# Nanobody mutations at the surface of an Oricola peptidase

The target is a peptidase from Oricola, or possibly one domain of it. Its site combines helical surface with a strand and the adjoining loop. All structures and binding outcomes here are computer predictions, not measurements.

Target sequence: MHADSDRREREELNAARKRGDILALSEILDRLPGGIGDNVIEVEIDREHGRFLYEIYYLGADGRRREITVDARDASILERGDD

Starting nanobody: QVQLVESGGGSVQAGGSLRLSCAASGNIRSLYTLGWFRQAPGKEREGVAALLELLDRTYYADSVKGRFTVSLDNAKNTVYLQMNSLKPEDTALYYCAAGERLILRGFKDSELYDYWGQGTQVTVSA

Modelled complex:
């Protein structure tokens, strides 16, 4: 269940952020390619292979909902796609 | 599971103030976004305000900006909506909502929220 995994991941995410293991989400949004950070609709947090990921949904220039997935440690882009 | 219970609704004259409360219980540590919606008679439910404590960000609908303030008391697990300078068009059933997603500019999209209260009525007379 998406909701249940997000709950546990939120607690672990907060601990990692306090330790400095990951960037604050605001810093990640500032690092995204131009136009994305200002147009974010919502963000889902996930954990894969021991890494925190942000799945960022945003409104593209064409009005379509788009997704970009980044590594929470440094905002490196792991995936881009349509929603 | 999360439960949300609103209180603080009532009747006031235009220009008055009310503070709504939303007490959260259950697995509240899973929540990233707290929001307020309202539904006036004969209208669609609309987003009013949202708070993301993790990002220290608040969002407001244009119709309430400058008059309403959303805040959180972590010790009481209670989110508030302070409503000042109330107008008759603010009359509505007000709902507290909570999301396990970080909801930013999408704060008005009710489908992004996972939990809902039963609502508290606010009535503003001319």

Numbering is sequential along each chain. Initially, the binder's CDR1 and CDR2 lie against the target's helices, while CDR3 runs along target residues Asp38 to Ile45. Each design mutates the incumbent, the best design so far, and is compared with it.

## 1. S30F+E100D+L102F

Should the binder carry S30F+E100D+L102F, its affinity is predicted to fall. Binder Ser30 originally touches target Arg7, Glu100 has no stable partner, and Leu102 nestles against target Leu25, Val43 and Ile45. The variant cannot be placed reliably, and no single mutation can be blamed.

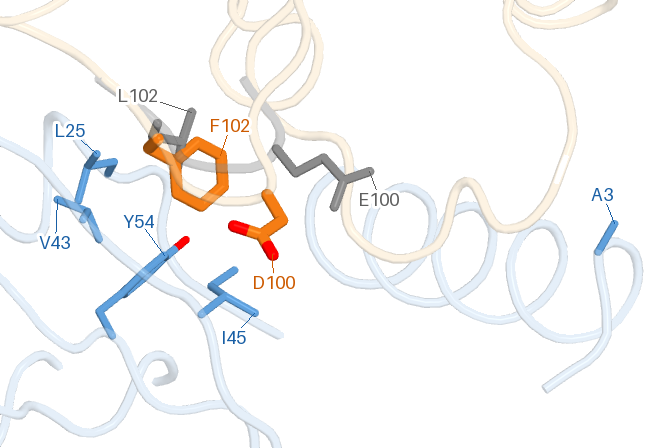
L102F and E100D near target Leu25, Val43 and Ile45, with old side chains gray, new ones orange and target residues blue. The close-ups each come from a single predicted structure, whose polar contacts are dashed; the text goes by what most predictions agree on, which may be fewer bonds.

## 2. R105Y

In the presence of R105Y, predicted binding appears diminished. Arg105 in CDR3 hydrogen-bonds to the target backbone at Asp38 and Val40. Tyrosine leaves the pose uncertain, perhaps because a rigid ring fits this loop poorly.

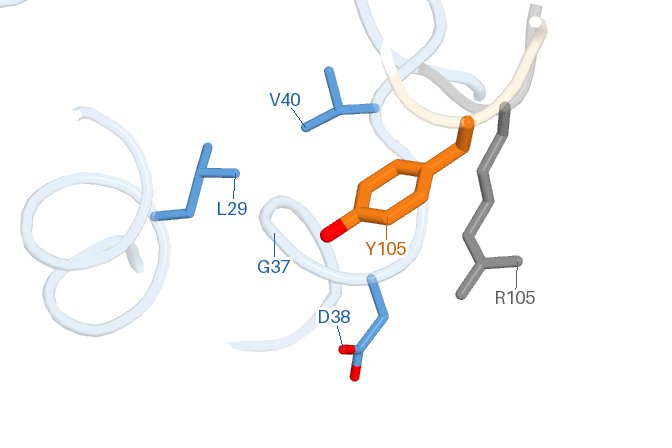
R105Y beside target Asp38 and Val40.

## 3. E100I

Taken alone, E100I is predicted to bind more tightly and becomes the incumbent. Neither side chain at this CDR3 position holds a stable target contact. Elsewhere, binder Arg29 shifts from target Glu11 to Arg7, and binder Leu54 loosens from target Arg17. These contacts do not explain the gain, though removing a negative charge near an acidic target may help.

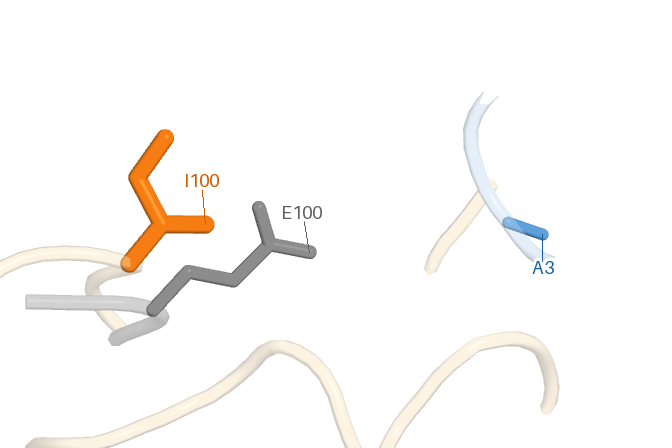
E100I near target Ala3.

## 4. R101Y

The predicted binding verdict for R101Y is much worsened. Arg101 in CDR3 forms a salt bridge with target Glu44. Neutral tyrosine cannot replace that charge pairing, which may explain why no dependable pose emerges.

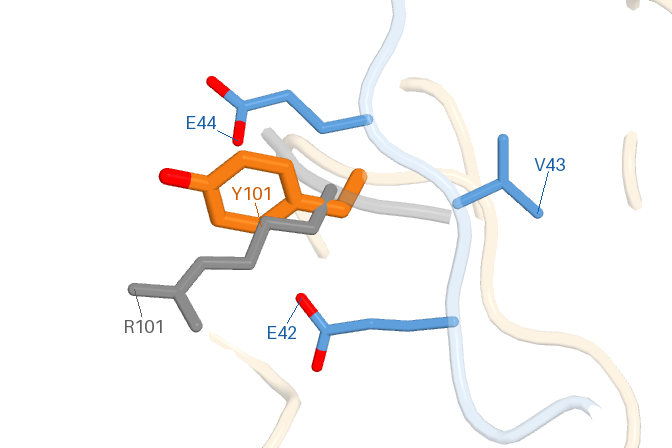
R101Y beside target Glu42, Val43 and Glu44.

## 5. R105L

Should the binder carry R105L, its affinity is expected to rise, and the mutation is kept. Leucine gives up arginine's hydrogen bond to target Asp38 but retains the contact with Asn39 and the backbone bond to Val40. It adds packing against target Val40 and a backbone bond to Ile41, suggesting that an aliphatic side chain seats CDR3 better along the strand.

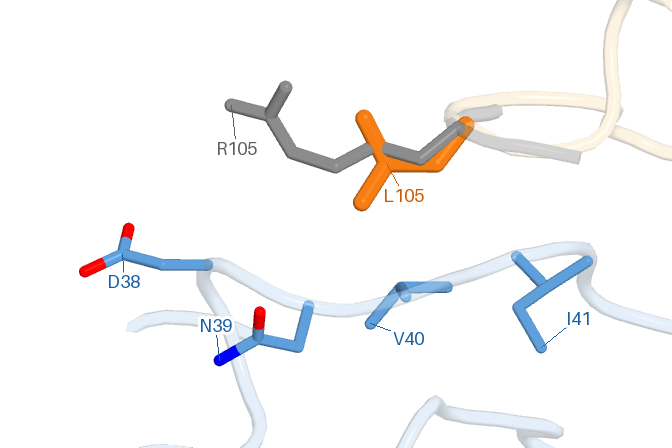
R105L with target Asp38, Asn39, Val40 and Ile41.

## 6. R29F+L105A+G106L

In the presence of R29F+L105A+G106L, predicted binding appears greatly diminished. In the incumbent, Arg29 forms a salt bridge with target Glu11, Leu105 covers target Asn39 and Val40, and Gly106 bonds to the target's Ile41 backbone. The variant has no reliable pose, and the mutations' effects cannot be separated.

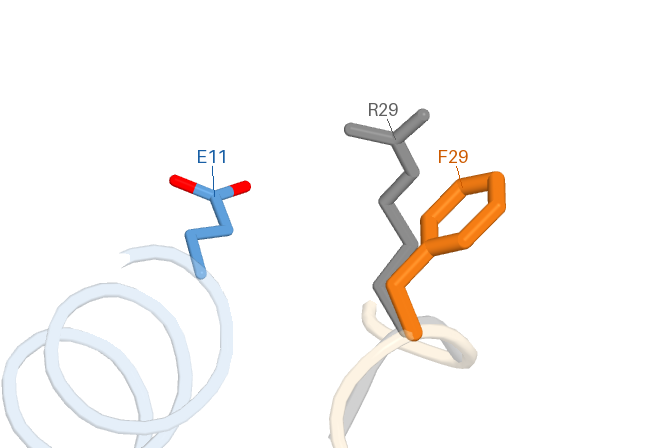
R29F near target Glu11, overlaid on the earlier design's pose.

## 7. L54K

On its own, L54K is predicted to bind less tightly than the incumbent. Leu54 in CDR2 only grazes target Arg17, whereas lysine brings a positive charge close to target Arg10. Repulsion is a plausible cause.

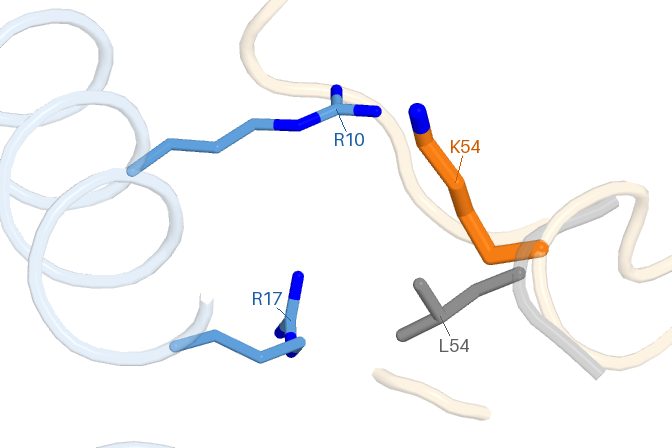
L54K with target Arg10 and Arg17.

## 8. R29K

For R29K, the computed binding verdict is roughly steady, and the incumbent stands. This CDR1 residue exchanges its salt bridge with target Glu11 for a backbone hydrogen bond to target Arg10. The bridge therefore seems dispensable.

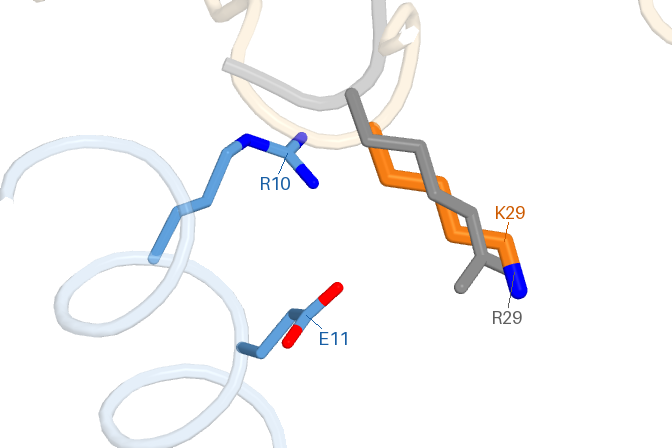
R29K with target Arg10 and Glu11.

## 9. I100F

Should the binder carry I100F, its affinity is predicted to hold about steady. Isoleucine merely brushes target Asp6, while phenylalanine rests against Asp6 and Arg10. The extra contact brings no evident benefit, so Ile100 stays.

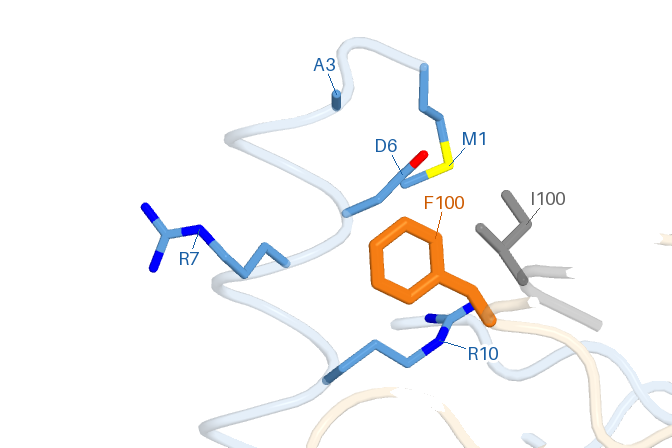
I100F near target Asp6, Arg7 and Arg10.

## 10. L105Y

With L105Y present, modelled binding appears sharply diminished. Leucine's fit against target Asn39 and Val40 gives way to an uncertain pose. Tyrosine has now fared worse than both arginine and leucine here.

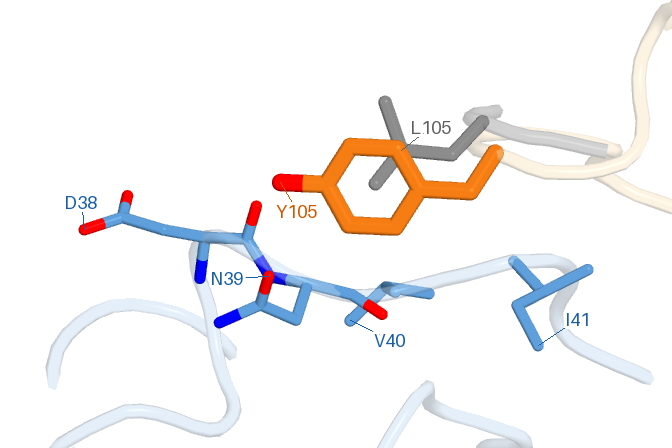
L105Y near target Asn39, Val40 and Ile41, overlaid on the earlier design's pose.

## 11. I103L

Taken alone, I103L is expected to bind less tightly. Both side chains at this CDR3 position only skim target Ile41 and Glu42, but binder Leu112 loses its packing against Glu42. Isoleucine's branching near the backbone may help shape the loop.

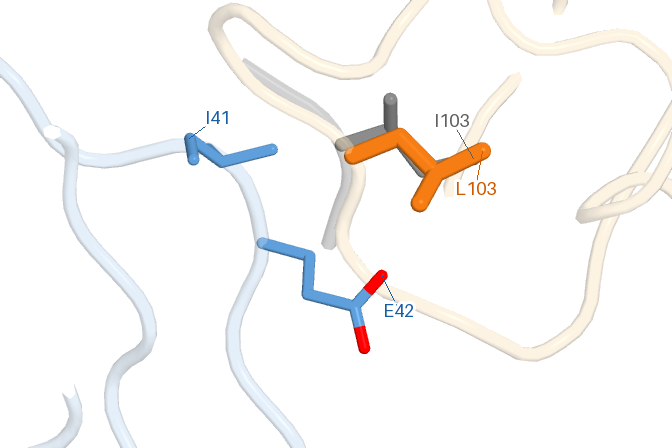
I103L beside target Ile41 and Glu42.

## 12. G106F

The predicted verdict on binding with G106F is much worsened. Gly106 in CDR3 makes a backbone hydrogen bond with target Ile41. With phenylalanine no trustworthy pose is found, suggesting a need for glycine's small size or flexibility.

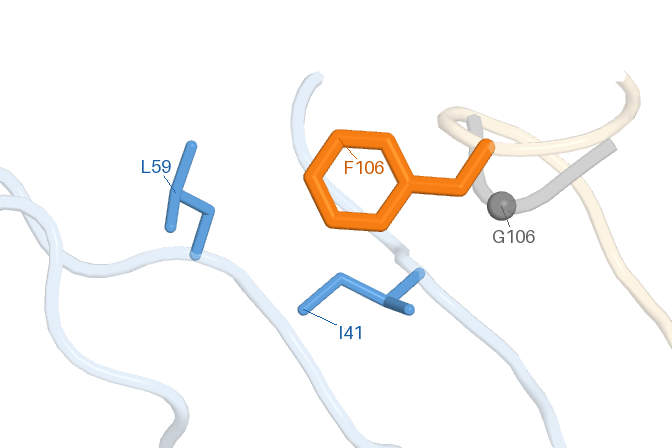
G106F with target Ile41 and Leu59.

## 13. L105F

Should the binder carry L105F, its affinity is predicted to fall steeply. Leucine's contacts with target Asn39, Val40 and Ile41 give way to an unresolved pose. Because phenylalanine lacks tyrosine's hydroxyl, the ring itself is the likely problem.

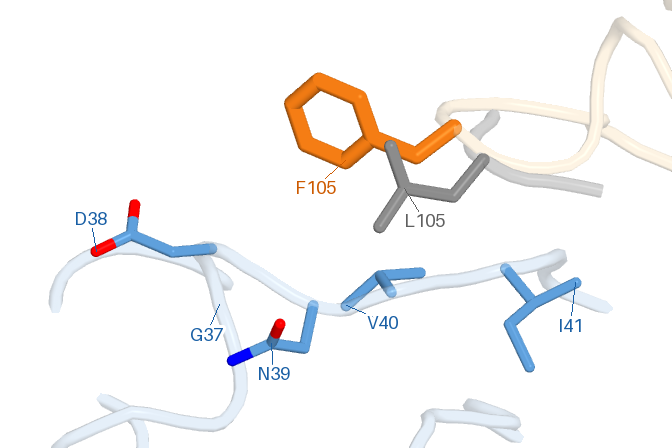
L105F beside target Asn39, Val40 and Ile41.

## 14. G106S

In the presence of G106S, computed binding appears greatly diminished. Serine's side chain bonds to the target's Ile41 backbone, replacing glycine's backbone-to-backbone bond. Binder Leu55, Arg57 and Leu104 gain contacts with target Leu29, Gly37 and Glu42 respectively, while binder Leu112 leaves Glu42. Even a small side chain seems to disturb the pairing with the strand.

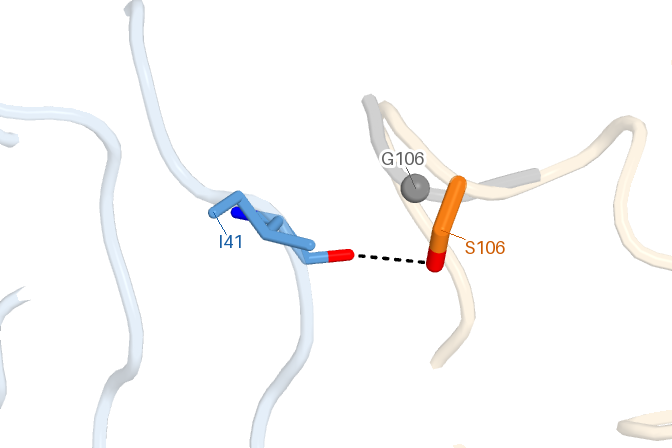
G106S beside target Ile41.

## 15. L102I

By itself, L102I is predicted to bind more tightly and is carried forward. In CDR3, isoleucine keeps leucine's packing against target Leu25, Val43 and Ile45 and its backbone bond to Val43. Unchanged contacts cannot explain the gain, but isoleucine's preference for extended backbones may contribute.

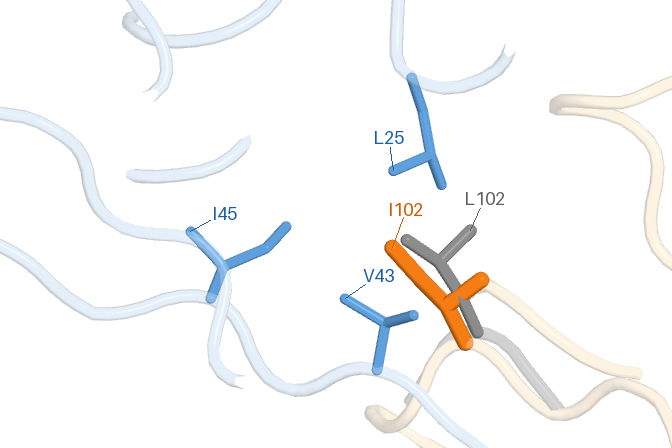
L102I against target Leu25, Val43 and Ile45.

## 16. R29G

The modelled binding verdict for R29G is about steady, and Arg29 is retained. Glycine loses arginine's packing against target Arg7 but keeps the backbone bond to target Arg10. As with lysine, the side chain seems to matter little.

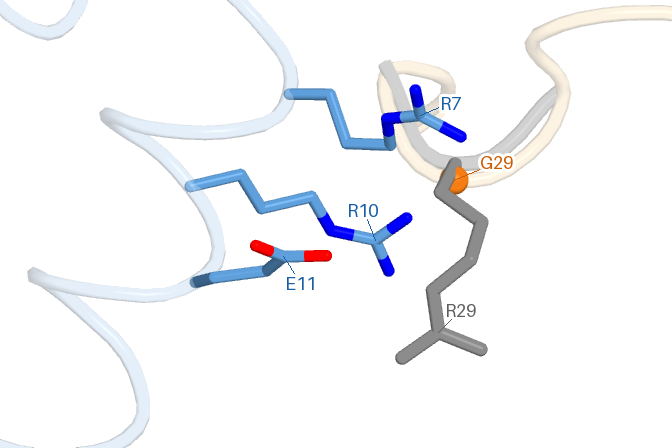
R29G with target Arg7, Arg10 and Glu11.

## 17. L104Y

Should the binder carry L104Y, its affinity is expected to drop sharply. Leu104 in CDR3 lies against target Val40 and makes a backbone bond to Ile41. The tyrosine variant cannot be positioned with confidence, possibly because its larger, polar ring crowds this nonpolar surface.

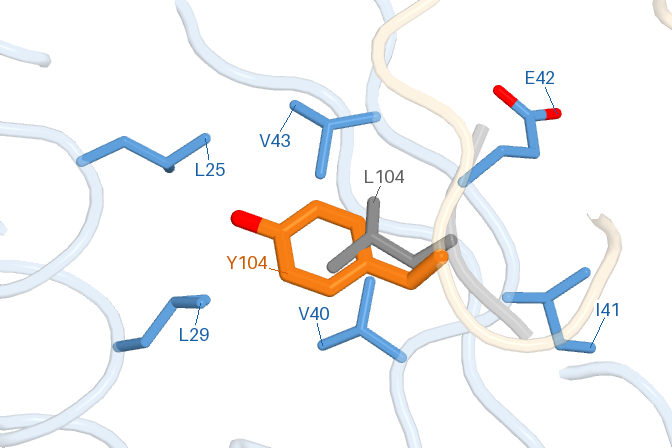
L104Y among target Leu25, Leu29, Val40 and Ile41.

## 18. I28T+E53L+L55Q

In the presence of I28T+E53L+L55Q, predicted binding appears greatly enhanced, giving a new incumbent. In CDR1, Thr28 makes a backbone bond to target Arg10, which isoleucine only grazed. In CDR2, Leu53 packs against that arginine, whereas glutamate had no stable partner, and Gln55 keeps leucine's contact with target Leu25 but not Ser26.

Binder Tyr32 and Leu54 now reach target Leu13, and Leu54 also meets Asn14. Binder Asn27 releases target Ala3, and binder Ile102 no longer packs against target Val43. A closer fit to the helix bearing Arg10 may underlie the gain, but no mutation can be credited individually.

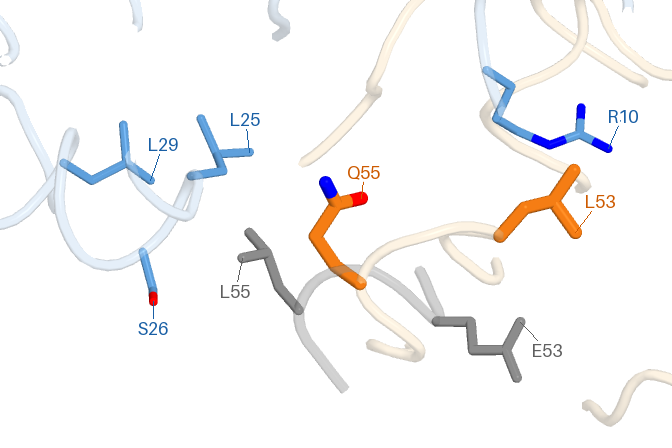
L55Q and E53L with target Arg10, Leu25 and Ser26.

## 19. I102N+L104I+G106V

Taken together, I102N+L104I+G106V is predicted to bind far less tightly. The incumbent's Ile102 packs against target Leu25 and Ile45, its Leu104 against target Val40 and Glu42, and its Gly106 bonds to target Ile41. No reliable pose remains. The result fits the earlier sensitivity of Gly106, although any of these mutations could contribute.

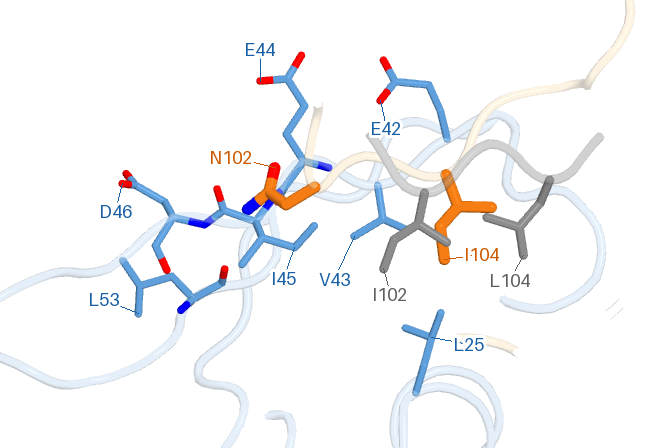
L104I and I102N near target Leu25, Val43 and Ile45, overlaid on the earlier design's pose.

## The resulting nanobody

Design 18 is the best overall, carrying I28T+E53L+L55Q+E100I+L102I+R105L. Its interface is confidently modelled, and its predicted binding is far stronger than that of the starting nanobody.

Final sequence: QVQLVESGGGSVQAGGSLRLSCAASGNTRSLYTLGWFRQAPGKEREGVAALLLLQDRTYYADSVKGRFTVSLDNAKNTVYLQMNSLKPEDTALYYCAAGIRIILLGFKDSELYDYWGQGTQVTVSA

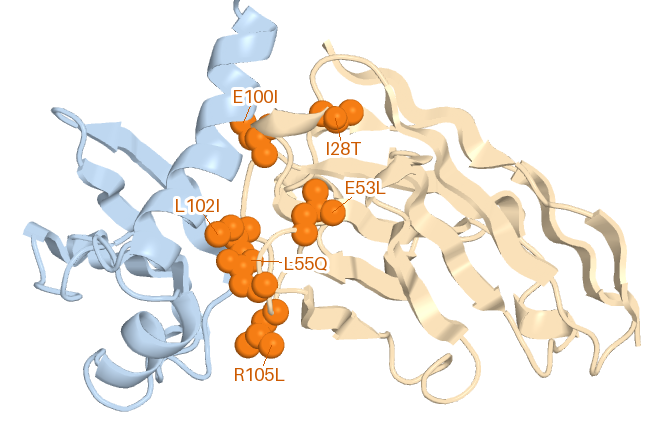
The final complex, with the target pale blue, the binder pale orange and side chains that differ from the start as orange spheres.

## What the target wants from a binder

The predictions favor a CDR3 that pairs backbone to backbone with target Val40, Ile41 and Val43. The preferred binder side chains along this stretch are aliphatic: isoleucine at 102 and 103, and leucine at 104 and 105. Binder Arg101 supplies a positive charge for target Glu42 and Glu44, and position 106 is best left as glycine.

On the helical side, the predictions favor binder Thr28, Leu53 and Gln55 as a set, with Tyr32 and Leu54 covering target Leu13. Binder position 100 does better with isoleucine than glutamate and also accepts phenylalanine, while position 29 tolerates lysine or glycine. The changes to avoid in the binder are tyrosine at 101 or 104, an aromatic ring at 105, even a small side chain at 106, and a positive charge at 54 near target Arg10.